User: The target is the chemotaxis protein CheW from Micrococcales.
Target sequence: MSASTYVTFSLGEHLVGLPVERVQEVLGALPMTPVPRADRRVAGLLNLRGQVVTGLDLRARFALPPAQEDESAGTVVVRTPGGPVALVVDRIGDVIQVDGMQPPPATLTGPIRDLVRGAYVLADSLLLDVRLDAVLALDR
Starting nanobody, numbered sequentially: EVQLQASGGGLVQAGGSLRLSCAASRSVSSFLLMGWYRQAPGKQRELVASIFGSGYIVYPDSVKGRFAISRDNAENTVYLQMNSLKPEDTAVYYCNTIDGKNRSFWGQGTQVTVSS

Structure prediction before any mutation:
Amino acid sequence: MSASTYVTFSLGEHLVGLPVERVQEVLGALPMTPVPRADRRVAGLLNLRGQVVTGLDLRARFALPPAQEDESAGTVVVRTPGGPVALVVDRIGDVIQVDGMQPPPATLTGPIRDLVRGAYVLADSLLLDVRLDAVLALDR
Amino acid sequence: EVQLQASGGGLVQAGGSLRLSCAASRSVSSFLLMGWYRQAPGKQRELVASIFGSGYIVYPDSVKGRFAISRDNAENTVYLQMNSLKPEDTAVYYCNTIDGKNRSFWGQGTQVTVSS
């Protein structure tokens, strides 16, 4: 059974990740243009080399408290059938190989439980595998 | 296929500096990331620094402030500047890349030995 490679990032106390094949690129903090009347979980629009890309605030999507001003912000640009989408996260972590996905931990409660497909056990933490299609479906 | 050639290792006194180089056979900005890892005898291979295609950089806390990764797109080369070296930095250092098709490529290691 071959291992999967994940781009990892932090959201509050959680270590979260996506398979590397879903990731177009990783960037630091980017200026976002607010979108009036957009869903509160939309961080704004950004210009990615001339292409307008929607930014999604993953803390808001996971119903976590807003990030503090002094926290670094990372941006994970993901591939979707409708074009790239930027995910705003707290901090970019390592890119790691994992295998042996477990069910989501029973201690995971609230909206985040519906957005996680499973977890990988690491030496000192759990890596939560994000259901990207669910994250992007803001009508839920 | 990507070929990676790591160089620049050697013997250095504690407190000294070394600069490692990793030359790639293709453009270094075309990868998802390039990174440096190290492995000391009896220890697991660990991340030292990574640089994404966008230029975004990640360091673990153990080297932050002492090591700096950079790249030279004209030379297809990624560098690791190591300052304030300590004996615990002694290891074989490897460069690695992951391309857009989830393929991982490793260079041969280069030995870094820091004497007290």
């Amino acid at each position: 059974m071959s291992a999967s490679t994940y781009v990892t990032f932090s959201l509050g106390e959680h270590l979260v990740g996506l398979p590397v094949e879903r990731v177009q690129e990783v960037l630091g903090a980017l200026p976002m243009t607010p979108v009036p009347r957009a869903d509160r979980r939309v961080a704004g629009l950004l210009n990615l080399r001339g292409q307008v890309v929607t930014g999604l605030d993953l803390r808001a999507r996971f119903a976590l408290p807003p990030a503090q001003e002094d926290e670094s912000a990372g941006t994970v640009v993901v591939r979707t059938p409708g074009g790239p989408v930027a995910l705003v996260v707290d901090r970019i972590g390592d890119v790691i190989q994992v295998d042996g996905m477990q069910p989501p931990p029973a201690t995971l409660t609230g909206p985040i439980r519906d957005l996680v497909r499973g977890a990988y056990v690491l030496a000192d933490s759990l890596l939560l595998d994000v259901r990207l299609d669910a994250v992007l479906a803001l009508d839920r | 296929e990507v070929q990676l050639q790591a160089s620049g290792g050697g013997l250095v006194q504690a407190g000294g500096s070394l600069r490692l180089s990793c030359a790639a056979s293709r453009s270094v900005s075309s990868f998802l990331l390039m990174g440096w890892y190290r492995q000391a005898p009896g220890k697991q291979r660990e991340l030292v620094a990574s640089i994404f295609g966008s230029g975004y950089i990640v360091y673990p806390d153990s080297v932050k402030g002492r090591f700096a990764i950079s790249r030279d797109n004209a030379e297809n080369t990624v560098y690791l500047q190591m300052n304030s070296l300590k004996p615990e930095d002694t290891a074989v250092y490897y460069c690695n890349t992951i391309d857009g098709k989830n393929r991982s490529f490793w260079g041969q290691g280069t030995q870094v030995t820091v004497s007290s």

Reply: All structures, and all gains, losses and ties, are computed rather than measured.

User: The binder's Ile98, in CDR3, only grazes the target's Thr5, Val20 and Val95. Is the predicted effect of I98V on affinity positive, negative, or null?

Reply: Positive, so this candidate becomes the current lead. Val98 settles against Val95. The binder's Tyr37 gains a hydrogen bond to the target's Asp94, and the binder's Asn102 leaves Val20 and bonds to Thr5's backbone. The shorter side chain may let these neighbors seat better.

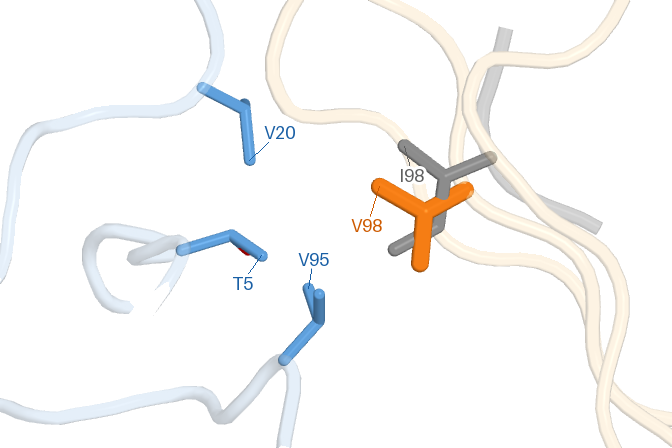
I98V beside the target's Thr5, Val20 and Val95, with the old side chain gray, the new one orange and target residues blue. The close-ups each come from a single predicted structure, whose polar contacts are dashed; only those that persist from model to model count as bonds in the text.

User: Phe52, in CDR2, rests on the target's Val26, Ile92 and Val95. Does the F52K variant retain less predicted affinity than the current lead?

Reply: Yes, much less, and no reliable pose emerges. Lysine probably fails because it brings a charge to a hydrophobic patch that the aromatic ring covered.

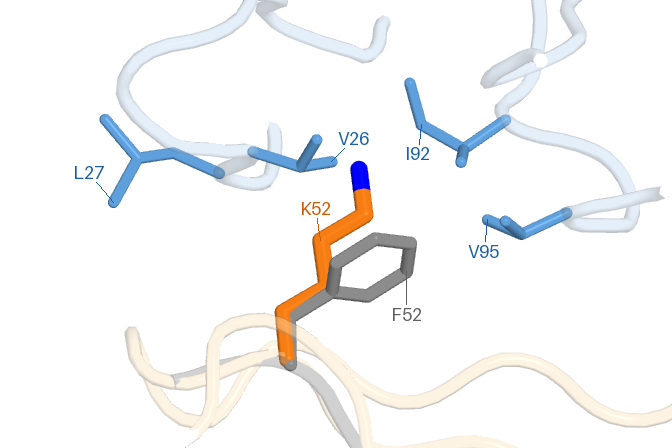
F52K overlaid on the earlier pose, near the target's Val26, Leu27, Ile92 and Val95.

User: CDR1's Leu33 touches the target's Val95, while CDR2's Ser54 touches Leu27 and hydrogen-bonds to Val26's backbone. If I introduce L33Y/F52M/S54Y, also replacing the Phe52 ring, does predicted binding go down?

Reply: Yes, it drops sharply, leaving the binder's placement uncertain. The tyrosines may crowd the interface and methionine may cover the patch less well, but their effects cannot be separated.

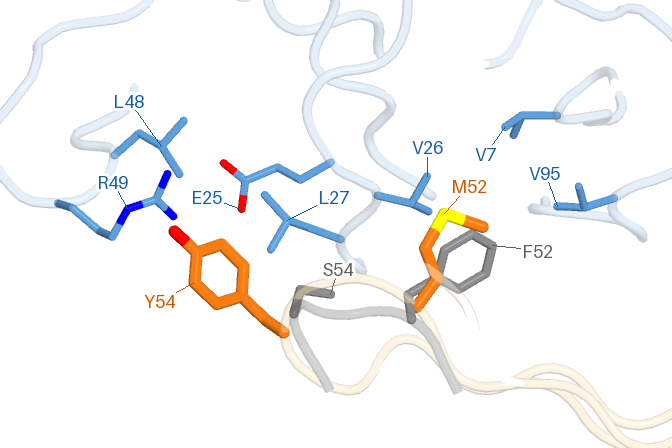
S54Y and F52M overlaid on the earlier pose, near the target's Glu25, Val26, Leu27 and Val95.

User: Val58, in CDR2, leans on the target's Ile92. In predicted binding, is V58T an improvement or a regression?

Reply: A large regression, with no dependable pose. Threonine has nearly valine's shape but swaps a methyl for a hydroxyl, which suggests that the contact with Ile92 needs to be nonpolar.

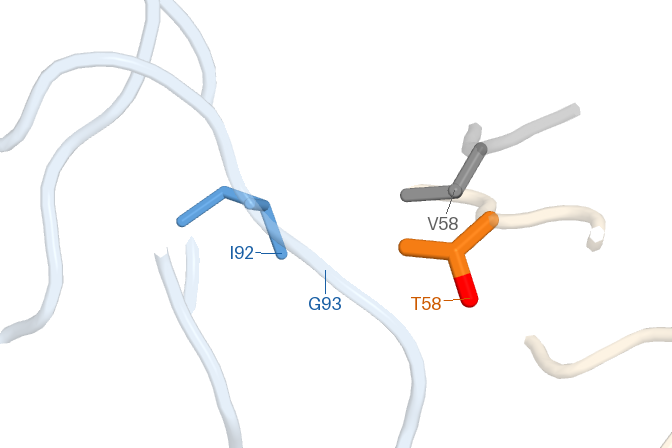
V58T beside the target's Ile92 and Gly93.

User: CDR2's Tyr56 lies across the target's Val26, Leu27, Gly28 and Ile92. Would L33I/S54L/Y56T, which also alters the Leu33 and Ser54 contacts, strengthen the modelled grip?

Reply: No, it weakens it greatly, and the pose is unresolved. Threonine lacks tyrosine's broad face and leucine lacks serine's hydroxyl. Either could matter, as could the different branching at position 33.

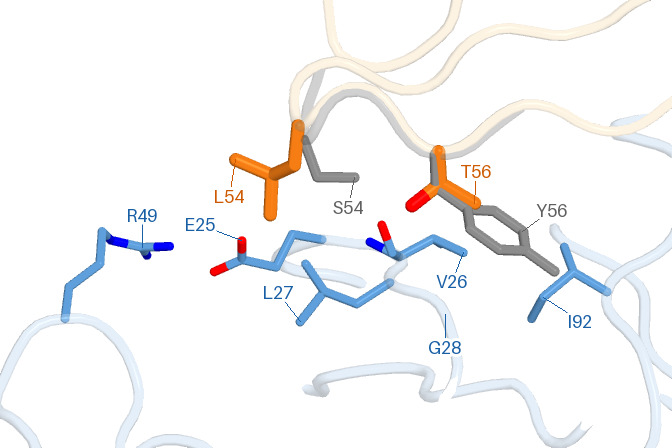
Y56T and S54L overlaid on the earlier pose, near the target's Val26, Leu27, Gly28 and Ile92.

User: What about L33P alone, replacing the leucine against the target's Val95? Is the predicted effect positive, negative, or null?

Reply: Strongly negative, with no trustworthy pose. Proline has less reach and restricts the backbone, so it may both lose the Val95 contact and distort the end of CDR1.

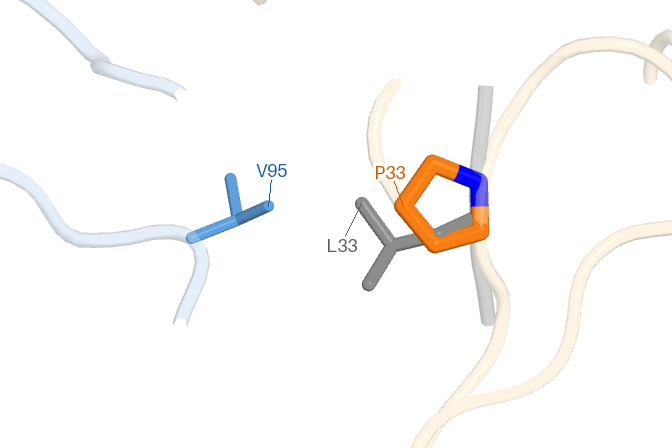
L33P overlaid on the earlier pose, beside the target's Val95.

User: F52L/S54I/V58I puts aliphatic side chains where CDR2 meets the target's Val26, Leu27, Ile92 and Val95. Does it retain less predicted affinity?

Reply: Yes, far less, and the binder finds no convincing position. Hydrophobicity alone seems insufficient here. Shape or serine's hydrogen bond may also matter, though no single mutation can be blamed.

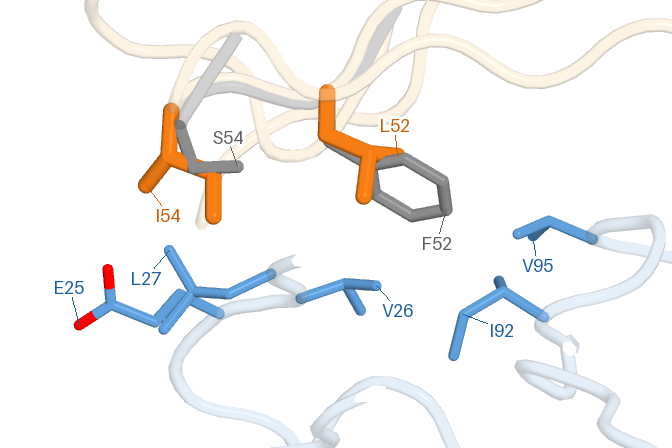
F52L and S54I overlaid on the earlier pose, near the target's Val26, Leu27, Ile92 and Val95.

User: CDR3's Asn102 hydrogen-bonds to the target's Ala3 and Thr5 and touches Ser4 and Glu21. If I introduce F52S/V98I/N102R, also changing the ring on the hydrophobic patch and the valine on Val95, does predicted binding go down?

Reply: Yes, it drops, and the pose shifts. Ser52 hydrogen-bonds to Val26's backbone but does not reach Ile92 or Val95, while Ile98 still touches Val95. Arg102 bonds to the backbone of Val20, Val23 and Gln24. The binder's Leu32 and Gln44 gain contacts, but its Leu33 loses Val95, Tyr37 loses its bond to Asp94, and Ser54 loses Leu27. Removing the ring may unseat the binder, although the mutations are confounded.

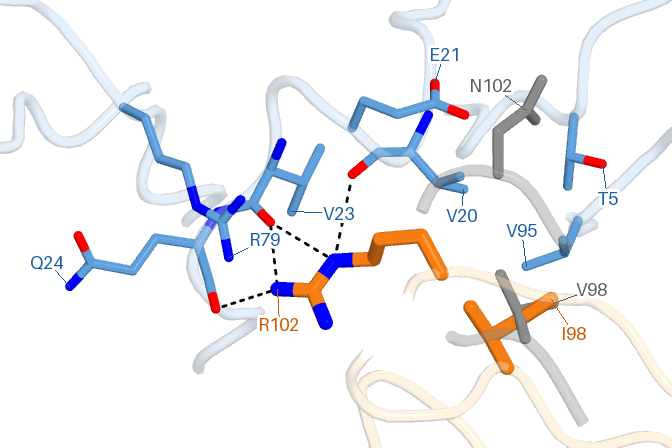
N102R and V98I, with the old binder overlaid on the new pose, near the target's Val20, Val23, Gln24 and Val95.

User: Take N102R alone, replacing the asparagine that holds the target's Ala3 and Thr5. Is that a predicted improvement or a regression?

Reply: A large improvement, and it joins I98V in the current lead. Arg102 hydrogen-bonds to the backbone of Val20, Val23 and Gln24 and lies against Val20 and Glu21. Its guanidinium group can donate to several carbonyls at once, which apparently outweighs the like charge of the target's nearby Arg79. The previous candidate's loss therefore probably comes from F52S, V98I or both.

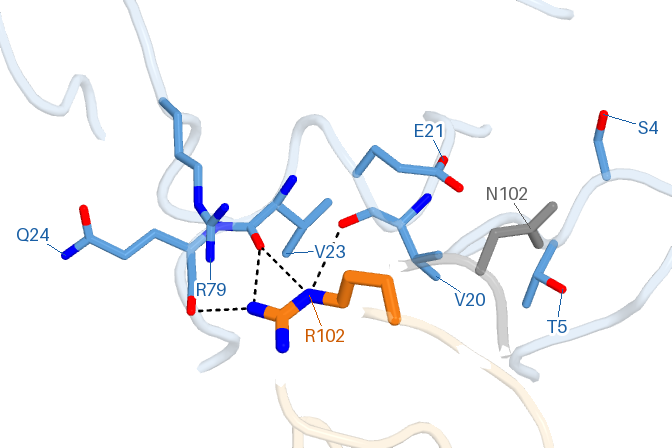
N102R among the target's Thr5, Val20, Glu21, Val23, Gln24 and Arg79.

User: CDR1's Leu32 touches the target's Val20. Would L32T/L33M/Y56Q, which also replaces the leucine on Val95 and the tyrosine spanning Val26 to Gly28, strengthen the modelled grip?

Reply: No, it weakens it severely, and no clear pose remains. Threonine and glutamine bring polar groups to largely nonpolar contacts, a plausible cause, though methionine may contribute too.

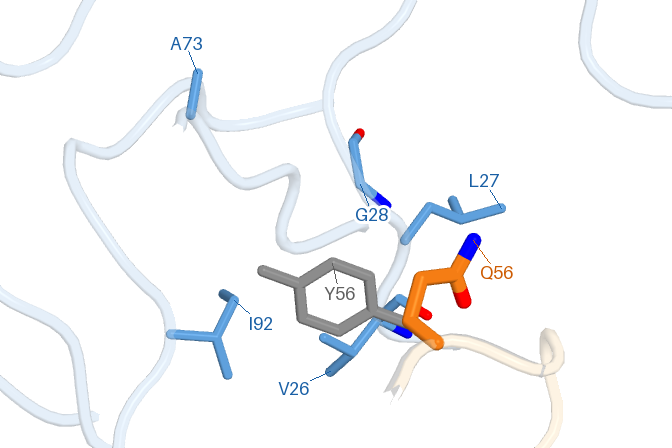
Y56Q overlaid on the earlier pose, near the target's Val26, Leu27, Gly28 and Ile92.

User: The binder's Arg102 bonds to the target's backbone at Val20, Val23 and Gln24. R102K keeps the charge. Is its predicted effect positive, negative, or null?

Reply: Strongly negative. Lys102 still lies against Val20 and Glu21, but the backbone hydrogen bonds vanish, and the binder's Tyr37 loses its packing against Asp94. Arginine's advantage thus seems to come from its flat, branched array of donors more than from its charge.

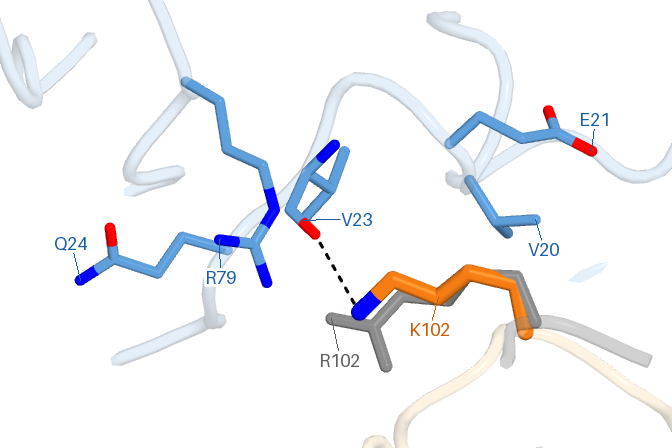
R102K near the target's Val20, Glu21, Val23, Gln24 and Arg79.

User: Does L32F, enlarging the leucine on the target's Val20, retain less predicted affinity than the current lead?

Reply: No, it retains about the same, so the lead is unchanged. Phe32 keeps Val20 and also reaches Val7 and Val23. There appears to be room for a ring, but the extra contacts bring no clear benefit.

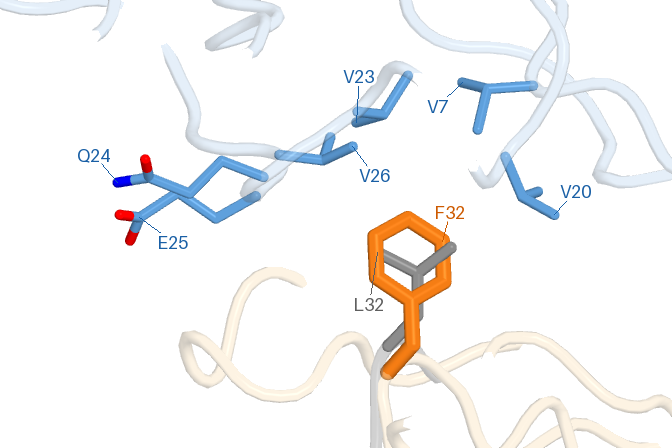
L32F beside the target's Val7, Val20 and Val23.

User: CDR3's Ser104 just brushes the target's Gln97. If I introduce F52S/S54M/S104K, also removing Phe52's ring and Ser54's bond to Val26, does predicted binding go down?

Reply: Yes, it drops steeply, without a credible pose. Losing those CDR2 contacts seems a likelier cause than changing the peripheral Ser104, but this candidate cannot establish that.

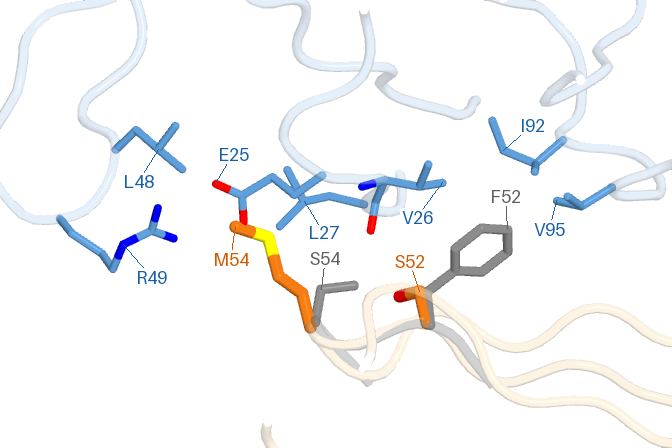
S54M and F52S overlaid on the earlier pose, near the target's Val26, Leu27, Ile92 and Val95.

User: L32F/F52S/V58I changes the residues on the target's Val20, on the hydrophobic patch and on Ile92. Is it a predicted improvement or a regression?

Reply: A large regression, with the placement again uncertain. Since L32F is tolerated alone, suspicion falls on F52S and V58I, which both alter how the binder meets Ile92.

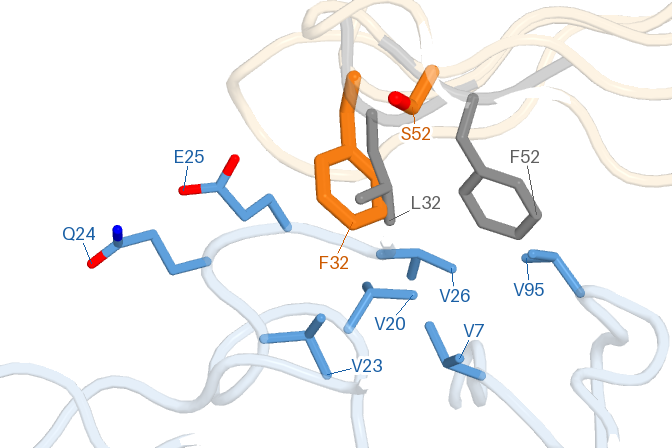
L32F and F52S near the target's Val7, Val20, Val23, Val26 and Val95.

User: CDR1's Phe31 and CDR3's Arg103 have no consistent target contact, while Leu32 touches Val20. Would F31M/L32F/R103E strengthen the modelled grip?

Reply: Yes, it strengthens it, making this candidate the current lead. Phe32 again meets Val7, Val20 and Val23, while Met31 and Glu103 form no lasting target contacts. Because L32F alone is neutral, the contacts do not explain the gain. An indirect effect on loop shape or overall charge is possible.

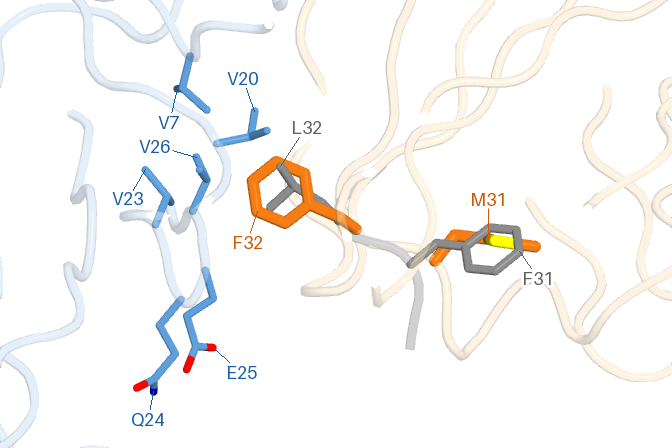
L32F and F31M near the target's Val7, Val20 and Val23.

User: Which design is best overall?

Reply: That one, carrying F31M/L32F/I98V/N102R/R103E. It has a confidently modelled interface and is predicted to bind far better than the starting nanobody.
Final sequence: EVQLQASGGGLVQAGGSLRLSCAASRSVSSMFLMGWYRQAPGKQRELVASIFGSGYIVYPDSVKGRFAISRDNAENTVYLQMNSLKPEDTAVYYCNTVDGKRESFWGQGTQVTVSS

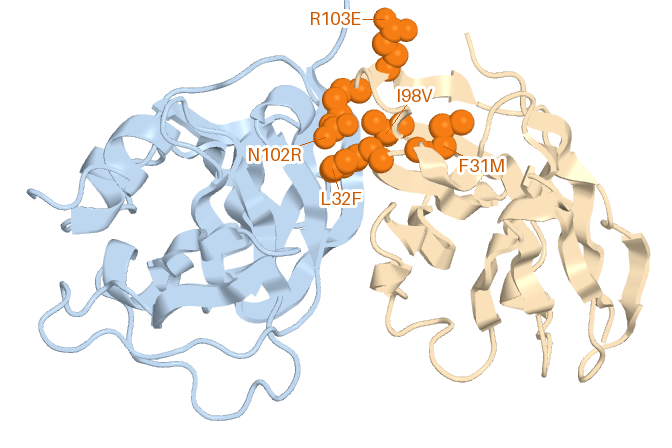
The final complex, with the target pale blue, the binder pale orange and side chains that differ from the start as orange spheres.

User: What does this target want from a binder?

Reply: The predictions favor close nonpolar cover over the target's Val26, Ile92 and Val95, supplied by the binder's Leu33, Phe52, Tyr56 and Val58. Every candidate that alters one of these fares worse, although only positions 33, 52 and 58 are changed singly. Ser54's small side chain and bond to Val26's backbone also look worth keeping, on evidence from combined mutations only.

In CDR3, they favor arginine at 102, bonding to the backbone of the target's Val20, Val23 and Gln24, and valine over isoleucine at 98. Position 32 accepts leucine or phenylalanine against Val20, while Met31 and Glu103 are supported only in combination with Phe32. The framework adds Tyr37 and Leu47 against the target's Asp94, and a salt bridge from Asp61 to the target's Arg91, though none of these is varied.

They disfavor charged or polar groups on the hydrophobic patch, proline at 33, and lysine as a stand-in for Arg102. Even near-matches such as V58T and R102K carry a large predicted cost.